# A helical minibinder on the RRM domain of CCR4-NOT subunit 4

A tyrosine stood on the β-sheet of the target, the RRM domain of mouse CCR4-NOT transcription complex subunit 4, and both interface helices of a 75-residue minibinder rested against it. Every structure and outcome described here was computed, and none came from measurement.

Target sequence: NLVFVVGLSQRLADPEVLKRPEYFGKFGKIHKVVINNSTSYAGSQGPSASAYVTYIRSEDALRAIQCVNNVVVDGRTLKAS

Starting binder: PLEELRAFERIRRRLQRRLRRARRRDAARARELAEELDSFEDLFEQFIEQNPDLTPEERAIKRRMLRAIRRRRAQ

The two are predicted to dock like this:
Amino acid sequence: NLVFVVGLSQRLADPEVLKRPEYFGKFGKIHKVVINNSTSYAGSQGPSASAYVTYIRSEDALRAIQCVNNVVVDGRTLKAS
Amino acid sequence: PLEELRAFERIRRRLQRRLRRARRRDAARARELAEELDSFEDLFEQFIEQNPDLTPEERAIKRRMLRAIRRRRAQ
């Protein structure tokens, strides 16, 4: 039921933004979002944030991973697992 | 909380296996996976420290194990 995502712009490094329907809210009921803003994952595009998102239902987490992985947002490629 | 802890452990093990494979084959990919795993483990430590459903003993055990794994990898 847990989704780990990297490649978040600073705009997206906010639980309230990630919970919105246009982002992670559309996949189902979210239990918790935790943001890591330390810059250990920098990649070629400079510092980016990571997060985990916990859904109530595991199938919703799986759909979120499948839909979000490799999507480009704010010029950055998101990786979800 | 036990389900969530198991999910963290599952993802960590998967990322570690991927990192080990990449280190044998592709240095650029290995660097990316190492950064990804490190970022994930920061979140895992945050979960361990801030989860009220872990007993103090469980928290101490999980903290010690994860930090030992991270320390060994950093060498």
């Amino acid at each position: 039921n847990l989704v780990f995502v990297v490649g978040l712009s600073q705009r997206l490094a906010d639980p309230e933004v990630l919970k919105r329907p246009e982002y992670f809210g559309k996949f189902g009921k979210i239990h918790k979002v935790v943001i890591n803003n330390s810059t250990s994952y920098a990649g070629s595009q400079g510092p980016s944030a990571s997060a985990y998102v916990t859904y109530i239902r595991s199938e919703d987490a799986l759909r979120a991973i499948q839909c979000v992985n490799n999507v480009v947002v704010d010029g950055r490629t998101l990786k979800a697992s | 909380p036990l389900e969530e802890l198991r999910a963290f452990e599952r993802i960590r093990r998967r990322l570690q296996r991927r990192l080990r494979r990449a280190r044998r084959r592709d240095a650029a990919r290995a660097r990316e996976l190492a950064e990804e795993l490190d970022s994930f483990e920061d979140l895992f430590e945050q979960f361990i420290e801030q989860n009220p459903d872990l007993t103090p003993e469980e928290r101490a055990i999980k903290r010690r194990m994860l930090r030992a794994i991270r320390r060994r990898r950093a060498q």

That tyrosine, Y52, met binder F8 from helix 1 and binder L43 from helix 2. Helix 1 also covered target L2, while helix 2 lay across target F4 and hydrogen-bonded to target N36 and S50. Each mutant was made from, and compared with, the best design up to that point, called the template.

## L43->N

Predicted binding deteriorated sharply after L43->N. The binder's leucine had nestled among target F4, V34, N36, A51 and Y52, whereas the asparagine mutant could not be placed reliably on the target. A polar amide was probably a poor match for this largely nonpolar patch.

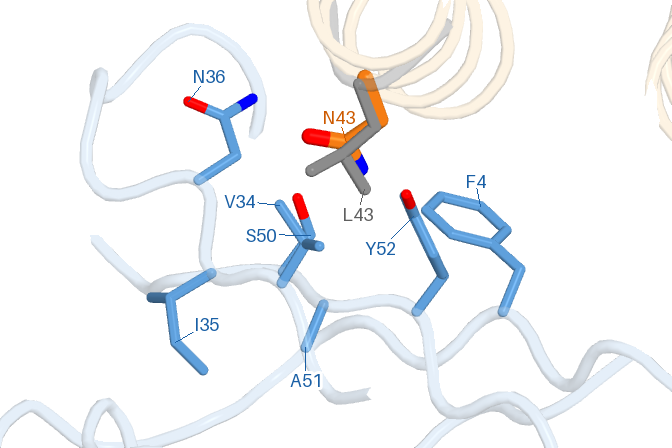
L43->N laid onto the template's pose, with the old side chain gray, the new one orange, and target F4, V34, I35, N36, S50, A51 and Y52 blue. The close-ups each come from a single predicted structure, whose polar contacts are dashed; the description keeps to bonds found in a majority of the models.

## E36->F

All told, the E36->F mutant was predicted to bind far more weakly. The glutamate on helix 2 had leaned against target F4, and its replacement left no trustworthy binding geometry. An aromatic neighbour on the target was evidently not enough to make a ring welcome here.

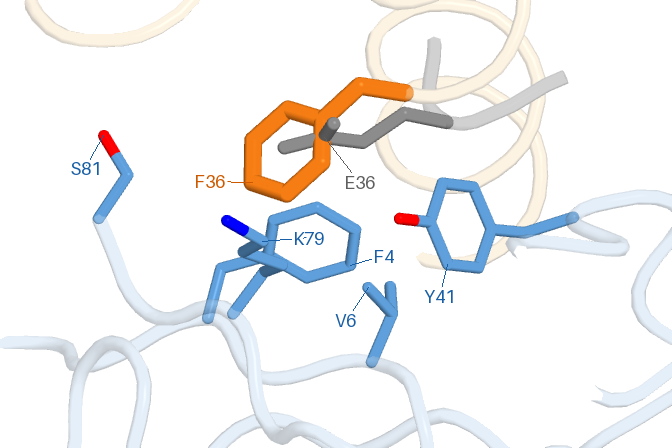
E36->F with target F4, V6, Y41, K79 and S81.

## F8->I

F8->I was a loss for computed binding. Isoleucine still touched target L2 and Y52, and helix 2 even added contacts with target Y41, Y52 and I35. A branched aliphatic group may have covered the leucine and tyrosine less well than a flat ring.

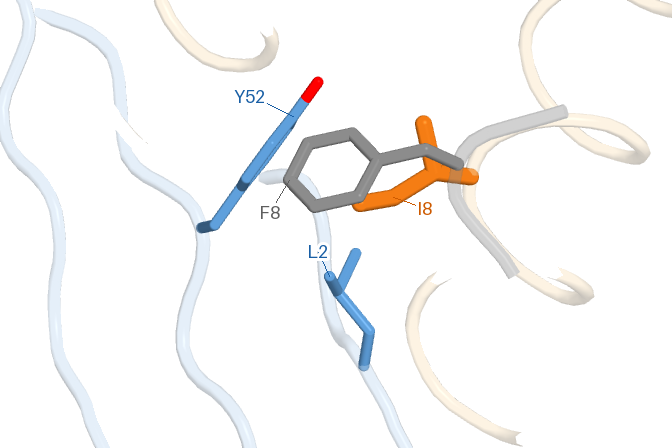
F8->I beside target L2 and Y52.

## L43->F

In the L43->F mutant, the modelled association was stronger than in the template. Phenylalanine kept all of leucine's partners and also reached target I35 and S50, suggesting that it filled the patch more completely.

Elsewhere, binder E4 moved its hydrogen bond from target T54 to N1, binder I11 reached target F4, and binder S39 lost a backbone hydrogen bond with target N36. This mutant became the template.

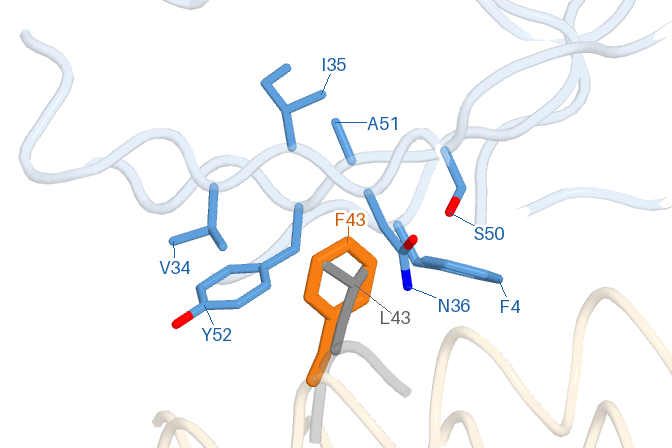
L43->F among target F4, V34, I35, N36, S50, A51 and Y52.

## F43->Y

Expected binding fell steeply after F43->Y. Where the binder's phenylalanine had been seated on the sheet, a single added hydroxyl left the complex without a dependable arrangement. The site may have lacked either room for that group or a partner to repay its removal from water.

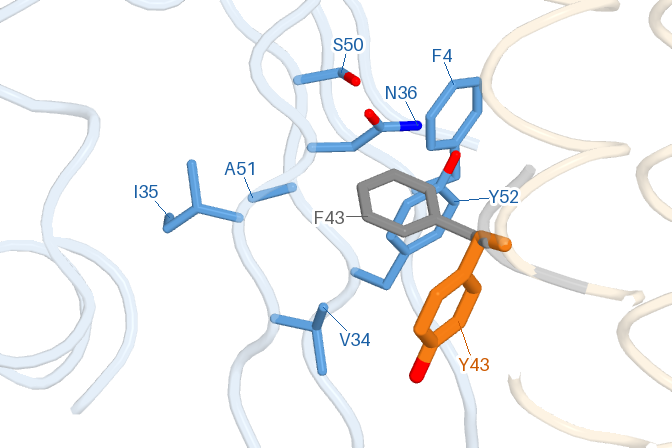
F43->Y with target F4, V34, I35, N36, S50, A51 and Y52.

## E4->N

Overall, the E4->N mutant bound far more weakly in the predictions. Asparagine on helix 1 preserved the hydrogen bond to target N1 but no longer lay snugly against that residue. Its shorter reach, its lack of charge, or both could have been responsible.

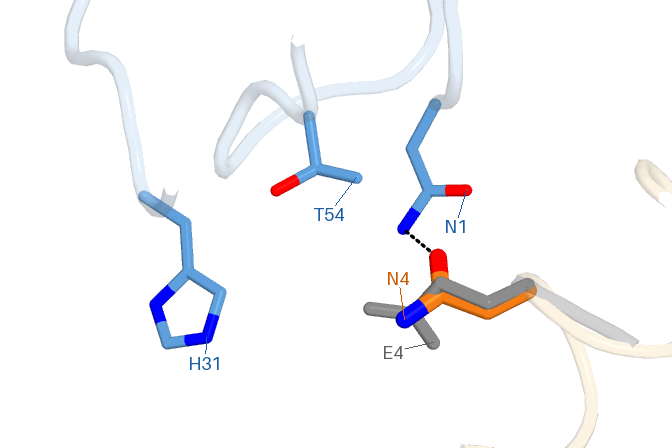
E4->N near target N1, H31 and T54.

## E4->L

E4->L was a predicted loss for binding. Leucine touched target N1, L2 and T54 but could not make glutamate's hydrogen bond. Binder E3 also lost its hydrogen bond to target S58, and binder I11 left target F4. Broader nonpolar contact apparently did not make up for a long side chain with a polar tip.

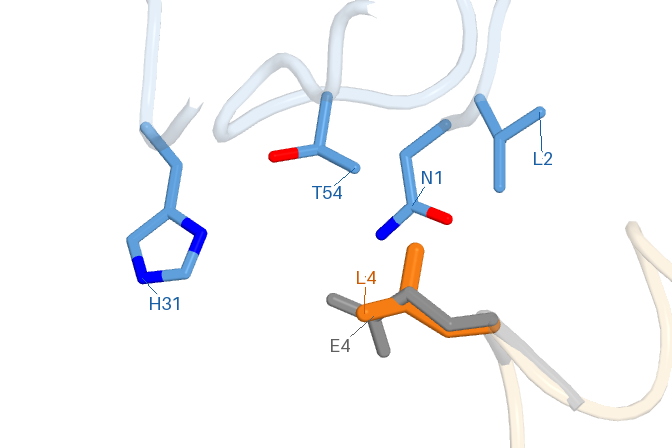
E4->L with target N1, L2, H31 and T54.

## E3->P

In the E3->P mutant, computed binding was weaker than in the template. Glutamate had hydrogen-bonded to target S58, whereas proline only grazed target N1. Binder E4 lost its hold on N1, and binder Q50 its hydrogen bond to target K32. Proline's constrained backbone may have shifted the start of helix 1, with effects beyond the mutated position.

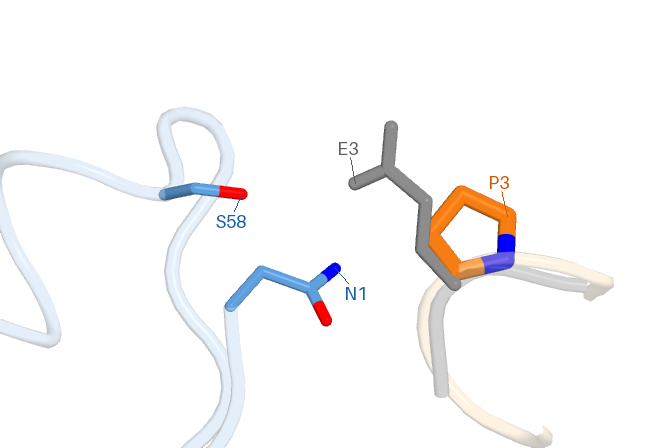
E3->P beside target N1 and S58.

## Q50->E

Predicted binding improved after Q50->E. On helix 2, a neutral hydrogen bond to target K32 became a salt bridge, and binder E3 additionally settled against target N1. Glutamate has nearly the shape of glutamine, so charge complementarity with the lysine was the likely benefit. E50 joined F43 in the template.

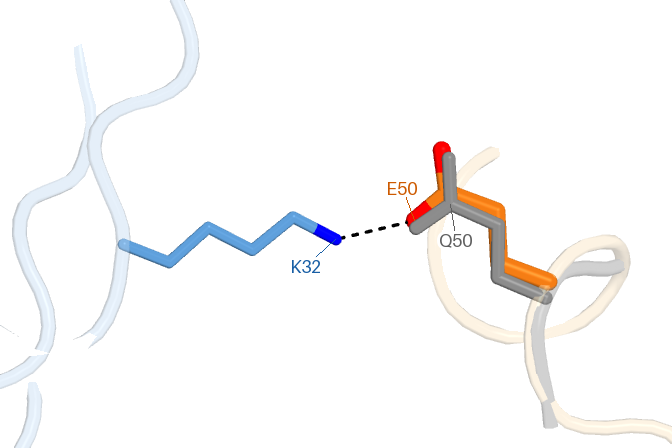
Q50->E with target K32.

## E3->D

On balance, the E3->D mutant was expected to bind about as well as the template. The shorter aspartate gave up the hydrogen bond to target S58 and merely brushed target N1. Those contacts therefore seemed dispensable, which suggested that proline's earlier cost arose from its wider disturbance. The template kept E3.

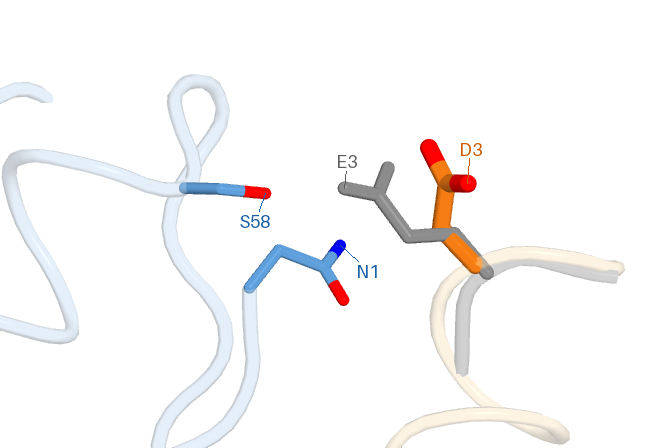
E3->D near target N1 and S58.

## F47->V

F47->V was a large loss for modelled binding. Phenylalanine on helix 2 had scarcely reached target Y52, and valine actually made fuller contact. However, binder E3 left target N1 and S58, and binder E4 exchanged its hydrogen bond to N1 for a salt bridge with target K32, among other shifts. The ring may have mattered chiefly in holding the binder's helices in position.

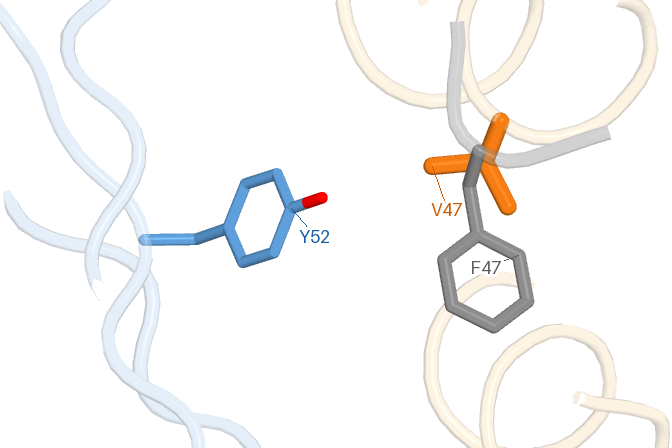
F47->V beside target Y52.

## E4->L in the presence of E50

With E4->L in the newer template, the predicted association was again weaker. Leucine once more traded the hydrogen bond to target N1 for packing against target N1, L2 and T54, and binder E3 slipped off N1. The repeated result supported a preference for glutamate at this position.

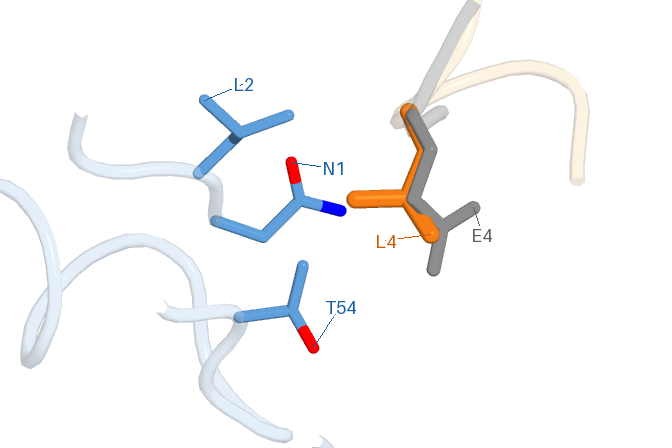
E4->L with target N1, L2 and T54.

## E36->L

Computed binding deteriorated greatly after E36->L. In this template the binder's glutamate rested against target V6, and leucine did the same, so the contacts did not explain the result. Both an aromatic and an aliphatic replacement had now fared badly, hinting that charge or polarity mattered.

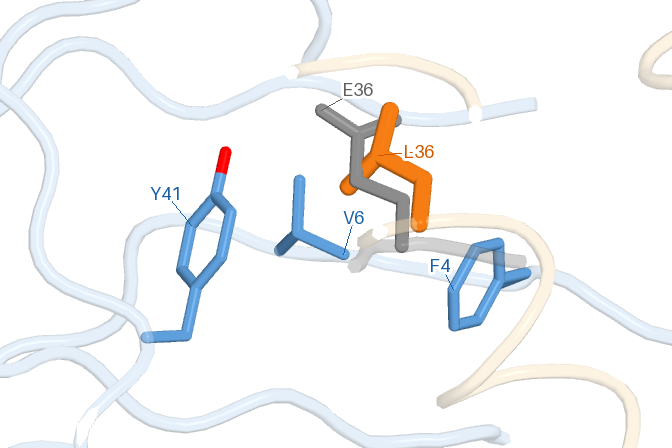
E36->L near target F4, V6 and Y41.

## F43->M

All told, the F43->M mutant was predicted to bind much more weakly. Methionine retained target F4, V34, N36, A51 and Y52 but missed I35 and S50. Binder E4 swung from target N1 to T54, and the salt bridge between binder E50 and target K32 broke. A slender, flexible chain probably seated helix 2 less firmly than the ring.

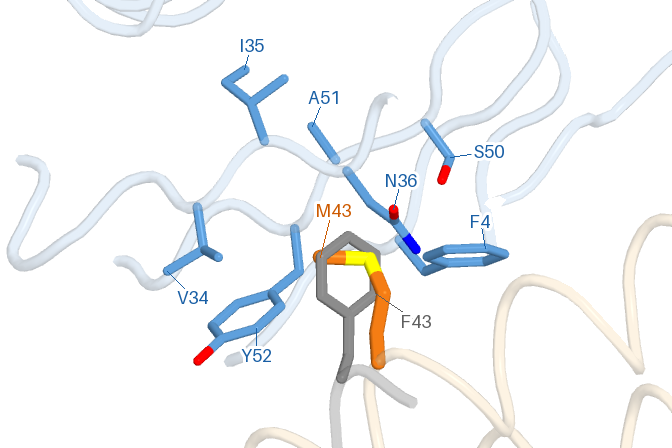
F43->M among target F4, V34, I35, N36, S50, A51 and Y52.

## F8->L

F8->L was a severe loss for expected binding. Leucine held target L2 but lost Y52, and binder E4 turned toward target L2, K32 and Y52 while binder E3 let go of target N1 and S58. Together with the isoleucine mutant, this suggested that a ring was best suited to spanning L2 and Y52.

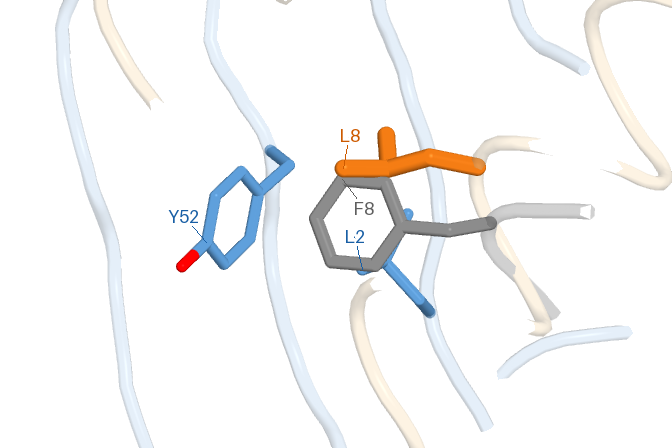
F8->L beside target L2 and Y52.

## I11->Y

In the I11->Y mutant, modelled binding was far weaker than in the template. Both side chains touched target S81, but binder E3 lost its contacts and binder E4 its hydrogen bond to target N1. New packing of binder E4 on target T54 and binder A7 on target L2 did not compensate. The bulkier residue may have displaced helix 1.

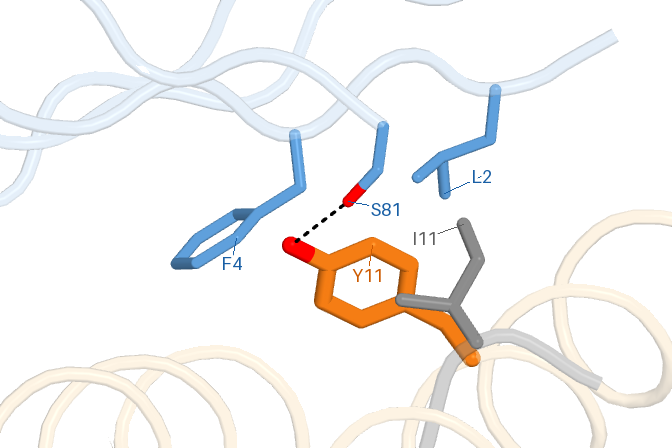
I11->Y with target L2, F4 and S81.

## F43->L

Predicted binding dropped sharply after the reversion F43->L. Leucine reached all of the ring's target partners except I35. Binder E4 returned its hydrogen bond from target N1 to T54, and binder E3 lost target N1 and S58. As with methionine, a smaller anchor on helix 2 seemed to alter how helix 1 met the target.

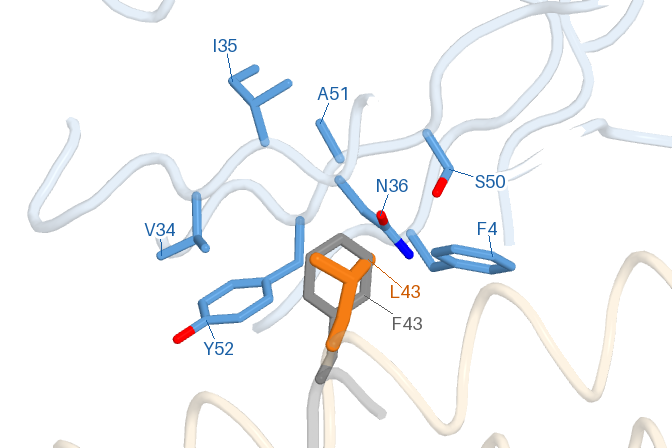
F43->L among target F4, V34, I35, N36, S50, A51 and Y52.

## S39->I

Overall, the S39->I mutant was computed to bind more strongly. Serine on helix 2 had hydrogen-bonded to target N36 and S50. Isoleucine instead packed against both and reached target F4, one helical turn from binder F43. Enlarging that nonpolar cluster was probably worth more than hydrogen bonds for which water could compete. The mutation was carried forward.

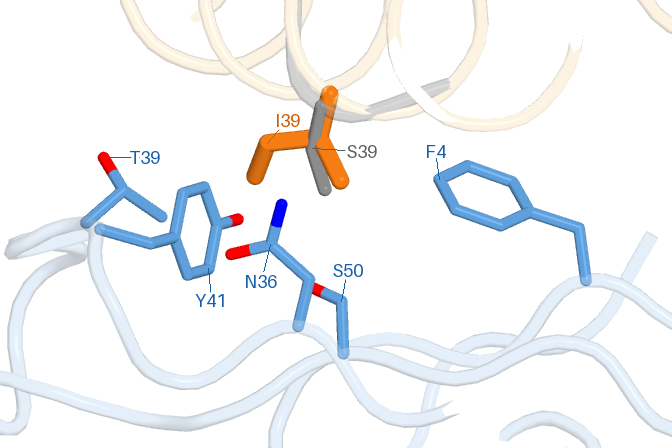
Binder S39->I with target F4, N36, T39, Y41 and S50.

## S39->I + L43->F + Q50->E

The best design combined S39->I + L43->F + Q50->E. It was predicted to bind far better than the starting binder, and its interface was modelled with confidence.

Final binder: PLEELRAFERIRRRLQRRLRRARRRDAARARELAEELDIFEDFFEQFIEENPDLTPEERAIKRRMLRAIRRRRAQ

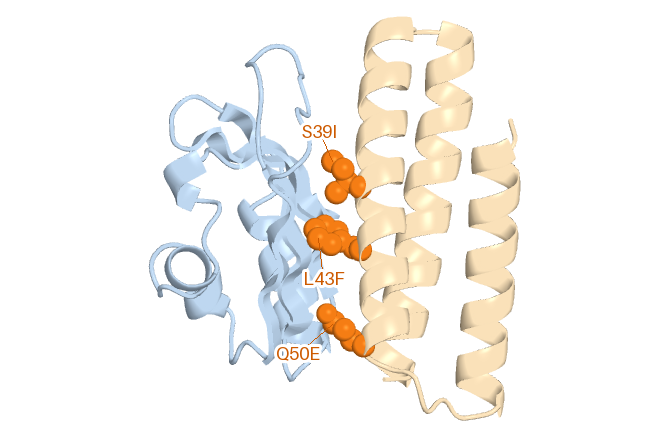
The final complex, with the target pale blue, the binder pale orange, and the side chains from S39->I + L43->F + Q50->E as orange spheres.

## What the predictions favored

The predictions favored a nonpolar centre laid across the target's sheet. Binder position 43 anchored it, and phenylalanine outperformed leucine, methionine, asparagine and tyrosine there. Binder I39 extended the cluster over target F4, which binder L15 and F40 also touched, although neither was varied. On helix 1, F8 served better than either aliphatic replacement against target L2 and Y52.

Around this centre, the predictions favored glutamates on the binder: E50 opposite target K32, E4 against target N1, and E36 beside target V6, the last for reasons the contacts left unclear. Binder position 3 accepted either acidic residue.

The changes to avoid in the binder were polar groups at 43, smaller side chains in place of the rings at 8, 43 and 47, hydrophobic residues at 4 and 36, asparagine at 4, tyrosine at 11 and proline at 3. Added nonpolar contact improved predicted binding at positions 39 and 43, over the sheet, but not where it replaced a polar contact at the rim.